Fitting a nanobody to a DUF1902 protein

An isoleucine on one of the target's helices sits amid several side chains of the starting nanobody. The site around it takes in helix, a short strand and nearby loop residues, and the target is a DUF1902 domain-containing protein from Candidatus Kaiserbacteria. All structures and binding effects here are computed, not measured.

Target sequence: MNTFEKGTVKILLYKDTESGVWYGSALEFNLTVDGDDREVVFLELSRAIKDYIVSAREIGSAALLNQEADPDLLALWYAHSENRALATPSPYTPYLAGTESIAHG

Starting nanobody: QVQLQESGGGLVQAGGSLRLSCAASGTLSGLVFSGWYRQAPGKERELVAGILGGGGTTYADSVKSRFTISRDNAKNTVYLQMNSLKPEDTAVYYCAALIRGRGNRIYWGQGTQVTVSS

Predicted starting complex, target first:
């Protein structure tokens, strides 16, 4: 369980197979950024995560850091991180499944 | 820009009920969090109840089971139903919203007074 000063968030970098648009998501934050360039999206996600944690501290609710993740993205995260195929096809192609630290800023 | 306006405050006897409303004007795309805070004289503002964009709720321990937060997306309005009110619930109640756009923005209402007499 994440606090304002400790924990991790799952990150997923993925592409919509049909549109070709890149996405980056922080799963327990339900935070998503998008763009045309994979590396720019990753950088923007990293910055968005830091800003989000600052906002959560200002709001004063750790619930913002411990949301229920989208089950389809979570399944994709586990499948990619464990190098396994999904039981059903996804509209997204995963590129990175990792974590980011919530450690002090 | 988003503007928040609280209503529904007033004077009520202990044990009574009030329903606060927070109507939002302006664009609400990117709503991450809506919440009610309160501030009594000489005290710091505290989060009373919050609702996430996805619907999850959180409550301060002092109001748990007595207060209920809800959101009507069609009306862009967040409600705080306050039951079994106690004199210690007396405060100015503020609504707030966290909106994610180009950056994160927190918007505050002007506040509504709730006074609970014993």
């Amino acid at each position: 369980m994440n606090t304002f000063e400790k924990g991790t968030v799952k990150i997923l970098l993925y592409k919509d197979t049909e549109s070709g648009v890149w996405y980056g998501s922080a799963l327990e934050f339900n935070l998503t950024v998008d763009g045309d360039d994979r590396e720019v999206v990753f950088l923007e996600l990293s910055r968005a995560i830091k800003d989000y944690i600052v906002s959560a501290r200002e709001i004063g609710s750790a619930a913002l850091l411990n949301q229920e993740a989208d089950p389809d993205l979570l399944a994709l995260w586990y499948a990619h991180s464990e190098n396994r195929a999904l039981a059903t096809p996804s509209p997204y192609t995963p590129y990175l499944a990792g974590t980011e630290s919530i450690a002090h800023g | 820009q988003v503007q928040l306006q609280e209503s529904g405050g007033g004077l009520v006897q202990a044990g009574g009920s009030l329903r606060l409303s927070c109507a939002a004007s302006g664009t609400l795309s990117g709503l991450v969090f809506s919440g009610w805070y309160r501030q009594a004289p000489g005290k710091e503002r505290e989060l009373v109840a919050g609702i996430l964009g996805g619907g999850g709720t959180t409550y301060a321990d002092s109001v748990k089971s007595r207060f209920t937060i809800s959101r009507d997306n069609a009306k862009n309005t967040v409600y705080l139903q306050m039951n079994s009110l106690k004199p210690e619930d007396t405060a100015v109640y503020y609504c707030a919203a966290l909106i994610r756009g180009r950056g994160n923005r927190i918007y505050w209402g002007q506040g509504t007074q709730v006074t609970v007499s014993s």

Numbering runs sequentially along each chain, and residues belong to the binder unless marked as the target's. At the start, F33, L98 and I106 surround that isoleucine, target I59, while framework Y37 hydrogen-bonds to its backbone. Each candidate is made from the parent, the best design so far, and compared with it.

One would expect L52W+N104D to bind far more weakly than the parent. In the parent, CDR2's L52 lies against target A63, L64 and Q67, and CDR3's N104 hydrogen-bonds to target S55 and the backbone of target D51. The candidate has no reliable pose. Tryptophan may be too bulky, or aspartate repelled by target D51.

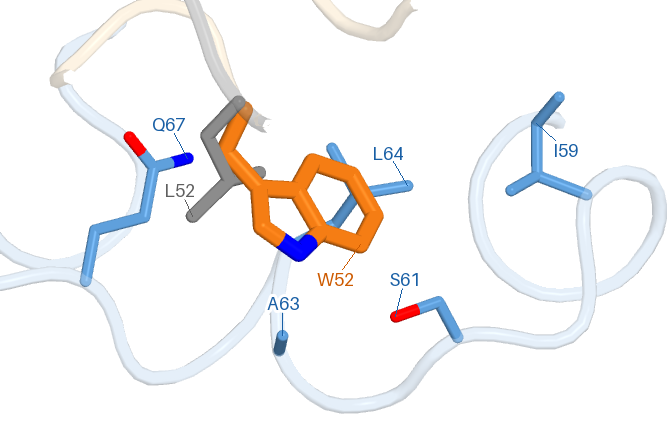
L52W is overlaid on the parent's pose near target A63, L64 and Q67, with the old side chain gray, the new orange and target residues blue. The close-ups each come from a single predicted structure, whose polar contacts are dashed; the description keeps to bonds found in a majority of the models.

F33Y+G53S is predicted to perform better than the parent. In CDR1, tyrosine keeps phenylalanine's contacts with target I59, S61 and L64, while CDR2 position 53 makes no steady contact before or after. Y37 and A96 now pack on target I59, and L98 shifts from it to target L64. The fit may be snugger, though neither edit can be credited alone. Both carry forward.

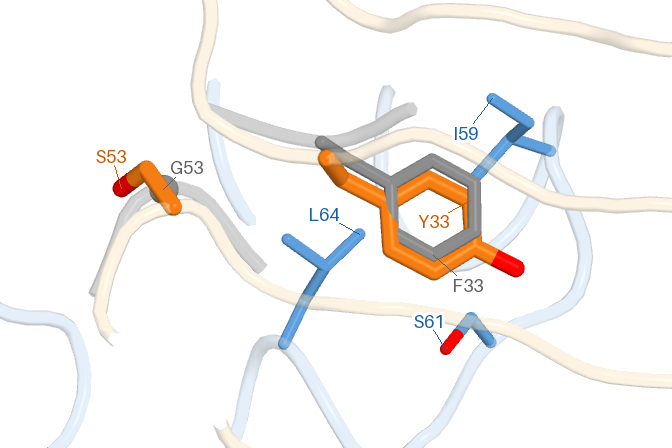
F33Y+G53S is shown with target I59, S61 and L64.

For Y33W, the computed binding is about unchanged. The larger ring still covers target I59 and L64 but loses target S61, and L98 replaces A96 against target I59. The patch seems to accept different aromatic rings, and the parent keeps its tyrosine.

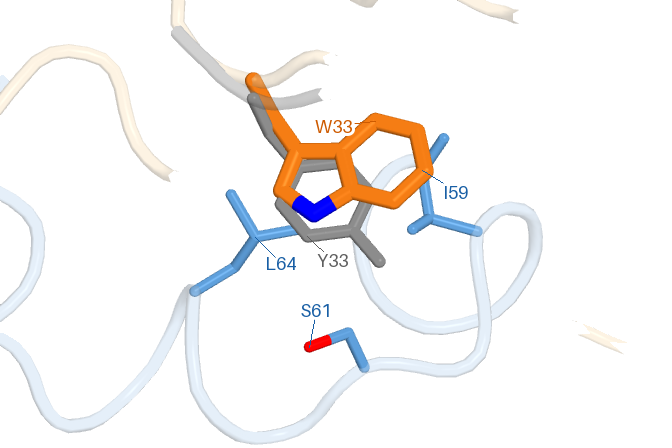
Y33W is shown with target I59, S61 and L64.

L52G probably impairs binding severely, according to the model. Glycine removes the side chain that rests on target A63, L64 and Q67, and no dependable pose remains. Lost hydrophobic packing is a likely cause, perhaps along with a looser CDR2.

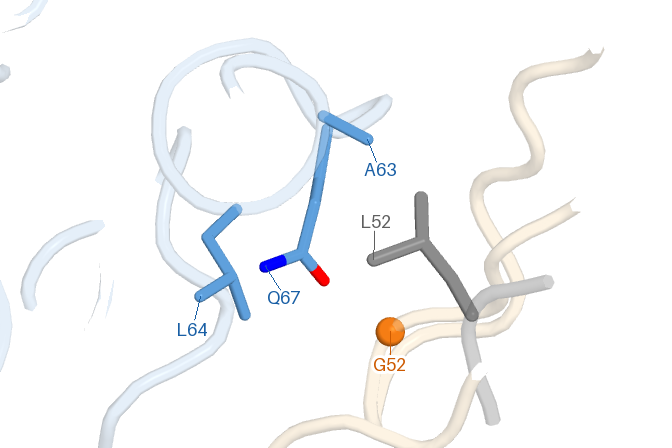
L52G is shown with target A63, L64 and Q67.

A96I, placed in the parent, shifts predicted binding unfavorably. At the base of CDR3, isoleucine touches target I59 just as alanine does. Several contacts appear elsewhere, including a hydrogen bond from Y37 to the backbone of target E58, while T58 loses target A63. The contacts do not explain the decline, though space here may be tight.

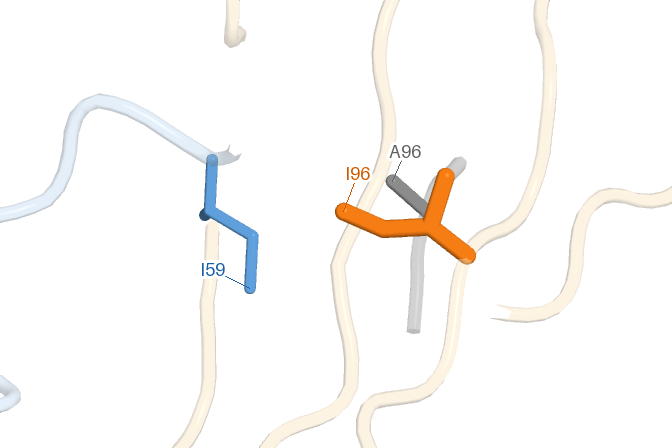
A96I is shown with target I59.

One would expect Y33E+R100L to bind much less tightly than the parent. Y33 covers a largely hydrophobic patch, and CDR3's R100 lies along target L31 and hydrogen-bonds to the backbone of target T32. The candidate finds no settled pose. Glutamate would be costly to bury, and leucine's side chain cannot donate that bond.

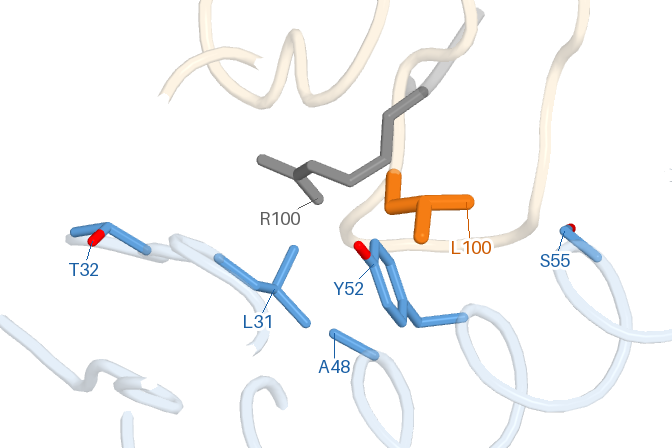
R100L is shown with target L31, T32, A48, Y52 and S55.

V32K+Y33V is predicted to perform far worse than the parent. V32 only grazes target L64, whereas Y33 spans target I59, S61 and L64. The new placement is uncertain. Valine may be too short to replace the ring, and lysine brings a charge near a hydrophobic surface.

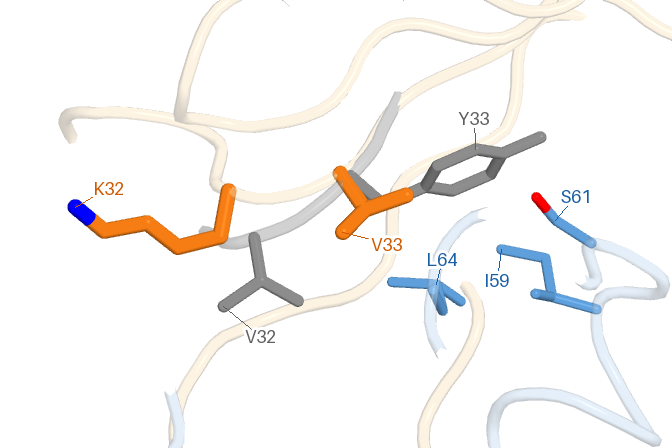
V32K+Y33V is overlaid on the parent's pose near target I59, S61 and L64.

For L98N, the computed change is a large decrease in binding. CDR3's leucine packs against target S55 and L64, but with asparagine the binder takes a different pose, in which this residue just brushes target L31 and T32. A polar amide is similar in size, which suggests that leucine's hydrophobicity helps hold the original arrangement.

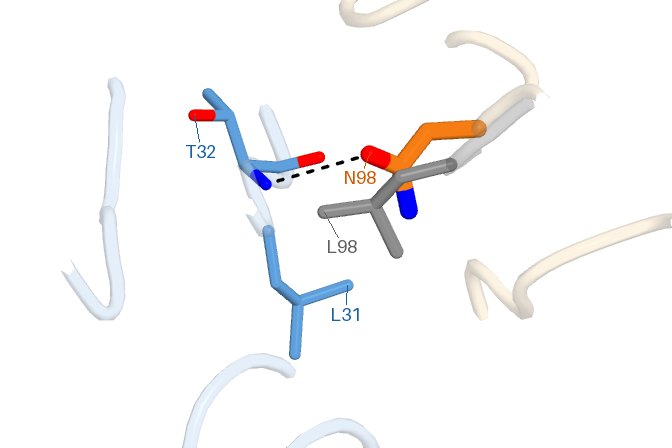
L98N is shown near target L31 and T32, with the parent overlaid on the new pose.

Y33L+L98R probably weakens binding greatly, by the model's estimate. Both original side chains meet target L64, and the candidate cannot be placed with confidence. Arginine would put a charge where asparagine already fares badly, although losing the ring at 33 may contribute.

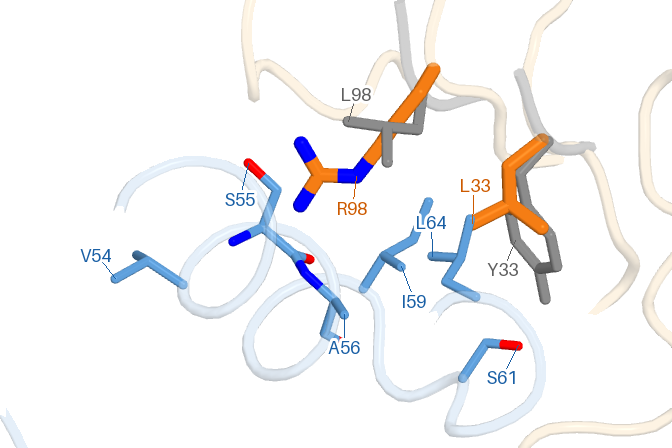
Y33L+L98R is overlaid on the parent's pose near target S55, I59, S61 and L64.

Y33N+R102Y, introduced into the parent, moves predicted binding sharply downward. R102 in CDR3 has no steady target contact to lose, and the candidate has no clear pose. Suspicion therefore falls on the small, polar asparagine, a poor cover for target I59 and L64, but the edits are not tested separately.

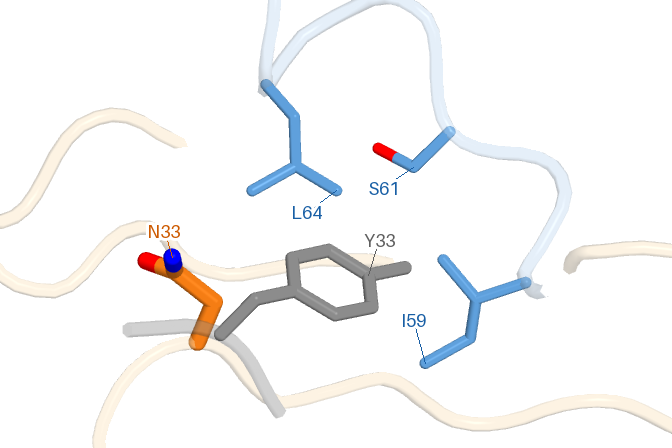
Y33N is overlaid on the parent's pose near target I59, S61 and L64.

One would expect R100K+R102G to bind far more weakly than the parent. Of these arginines, only R100 holds the target, at its L31 and T32, and no reliable pose survives their replacement. Lysine keeps the charge but lacks arginine's flat hydrogen-bonding group, while glycine may loosen CDR3. Either could matter.

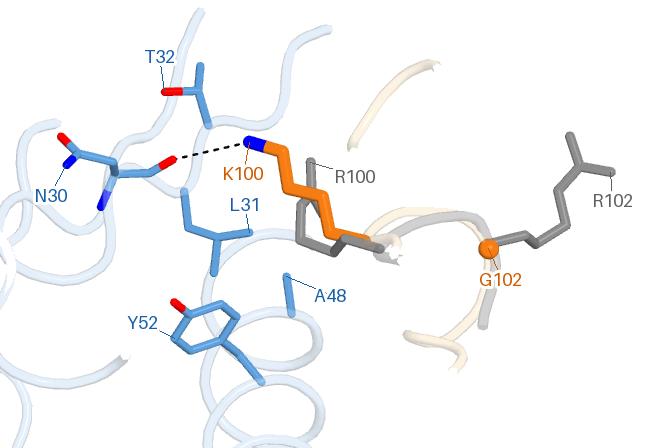
R100K+R102G is shown with target N30, L31, T32, A48 and Y52.

T58S+G103R is predicted to outperform the parent. In CDR2, serine only skims target A63, where threonine packs against it, and CDR3 position 103 has no steady contact either way. These contacts do not explain the gain, though replacing glycine might steady the loop. Both edits carry forward.

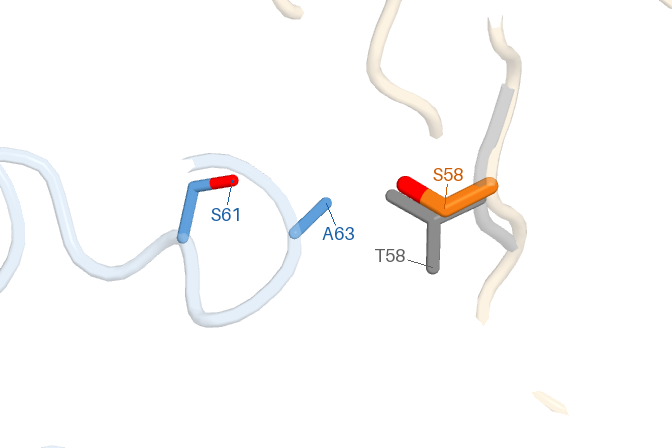
T58S is shown with target S61 and A63.

For A96Y+I106S, computed binding falls steeply. A96 touches target I59, and I106, late in CDR3, rests on target E58 and I59. The candidate lacks a dependable pose. Tyrosine may crowd one side of the target's isoleucine while serine uncovers another.

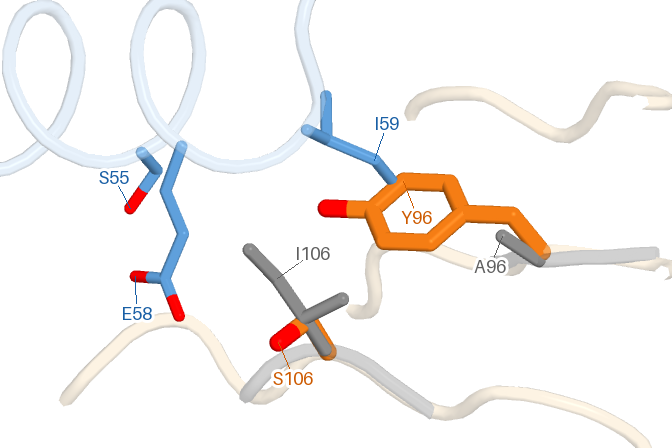
A96Y+I106S is overlaid on the parent's pose near target S55, E58 and I59.

R100F probably impairs binding, the model suggests. In this parent, arginine packs on target L31. Phenylalanine keeps that contact and adds target A48, D51 and Y52, so broader packing does not ensure a better prediction. Arginine's charge or hydrogen-bonding ability may be worth more here.

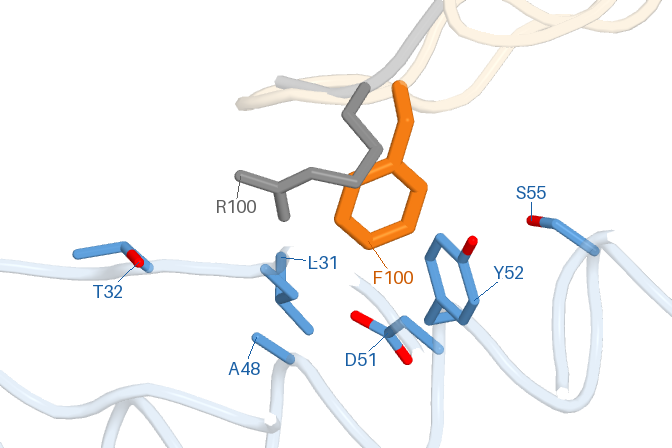
R100F is shown with target L31, T32, A48, D51, Y52 and S55.

V32Y+R100Y, placed in the parent, shifts predicted binding strongly for the worse. The light touch of V32 on target L64 and the packing of R100 on target L31 give way to an uncertain pose. The rings may be hard to accommodate, and losing arginine may again be costly.

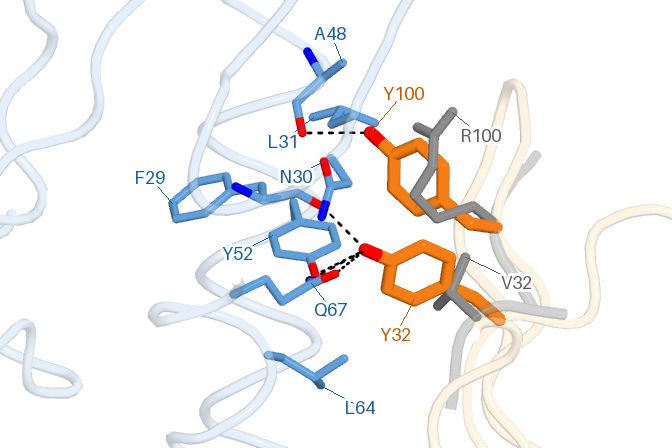
V32Y+R100Y is shown with target L31, A48, Y52, L64 and Q67.

One would expect Y33F+R100Y to bind much more weakly than the parent. F33 retains the contacts with target I59, S61 and L64, and Y100 adds target Y52 to target L31. L98 replaces A96 against target I59. The result fits a preference for arginine at 100, but the lost hydroxyl at 33 may share the responsibility.

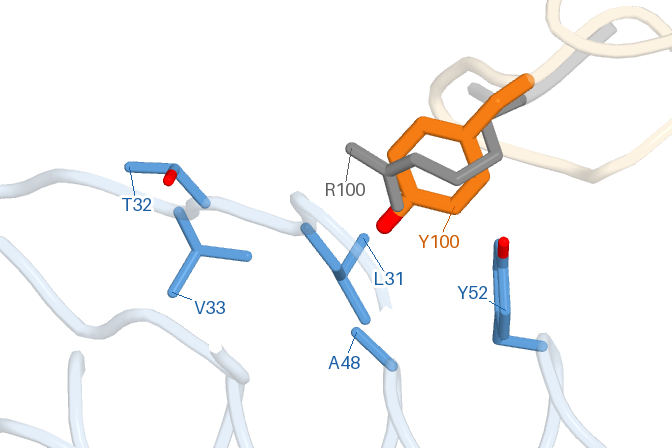
R100Y is shown with target L31, T32, V33, A48 and Y52.

N104F is predicted to perform better than the parent. Asparagine hydrogen-bonds to target S55 and the backbone of target D51. Phenylalanine gives up the bond to the serine, packs against target L31, D51 and Y52, and hydrogen-bonds to target D51 through its own backbone. Covering this partly hydrophobic surface between strand and helix apparently outweighs the loss. The edit is kept.

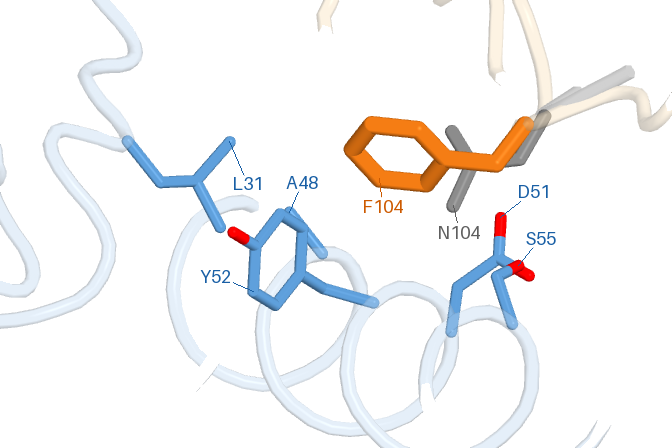
N104F is shown with target L31, A48, D51, Y52 and S55.

The best design is thus F33Y+G53S+T58S+G103R+N104F. It is predicted to bind far better than the start, with a confidently modelled interface.

Final nanobody: QVQLQESGGGLVQAGGSLRLSCAASGTLSGLVYSGWYRQAPGKERELVAGILSGGGTSYADSVKSRFTISRDNAKNTVYLQMNSLKPEDTAVYYCAALIRGRRFRIYWGQGTQVTVSS

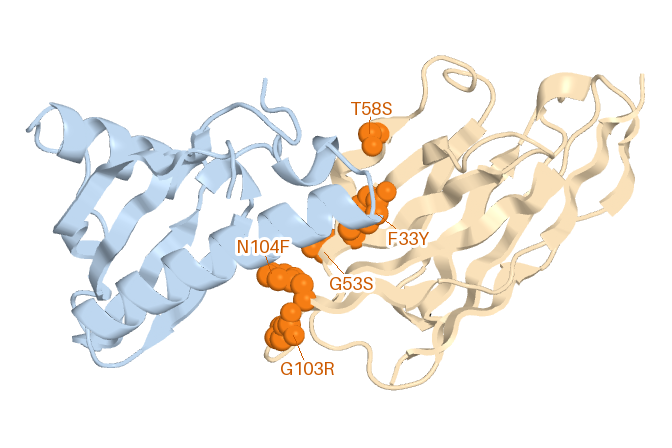
The final complex shows the target in pale blue, the binder in pale orange and the side chains that differ from the start as orange spheres.

The predictions favor a binder that encloses target I59 and L64 in hydrophobic side chains. That means an aromatic ring at 33, leucines at 52 and 98, a small residue at 96, and probably isoleucine at 106, with Y37 bonding to the backbone of target I59. Toward the strand, they favor arginine at 100, reaching target L31 and T32, and phenylalanine at 104, covering target L31, D51 and Y52.

They disfavor removing the side chain at 52, making 98 polar, enlarging 96 or replacing the arginine at 100. Non-aromatic residues at 33 also look risky, although each is tried only alongside another edit. Placement matters as much as chemistry: phenylalanine reaches much the same target surface from 100 and from 104, yet improves predicted binding only at 104.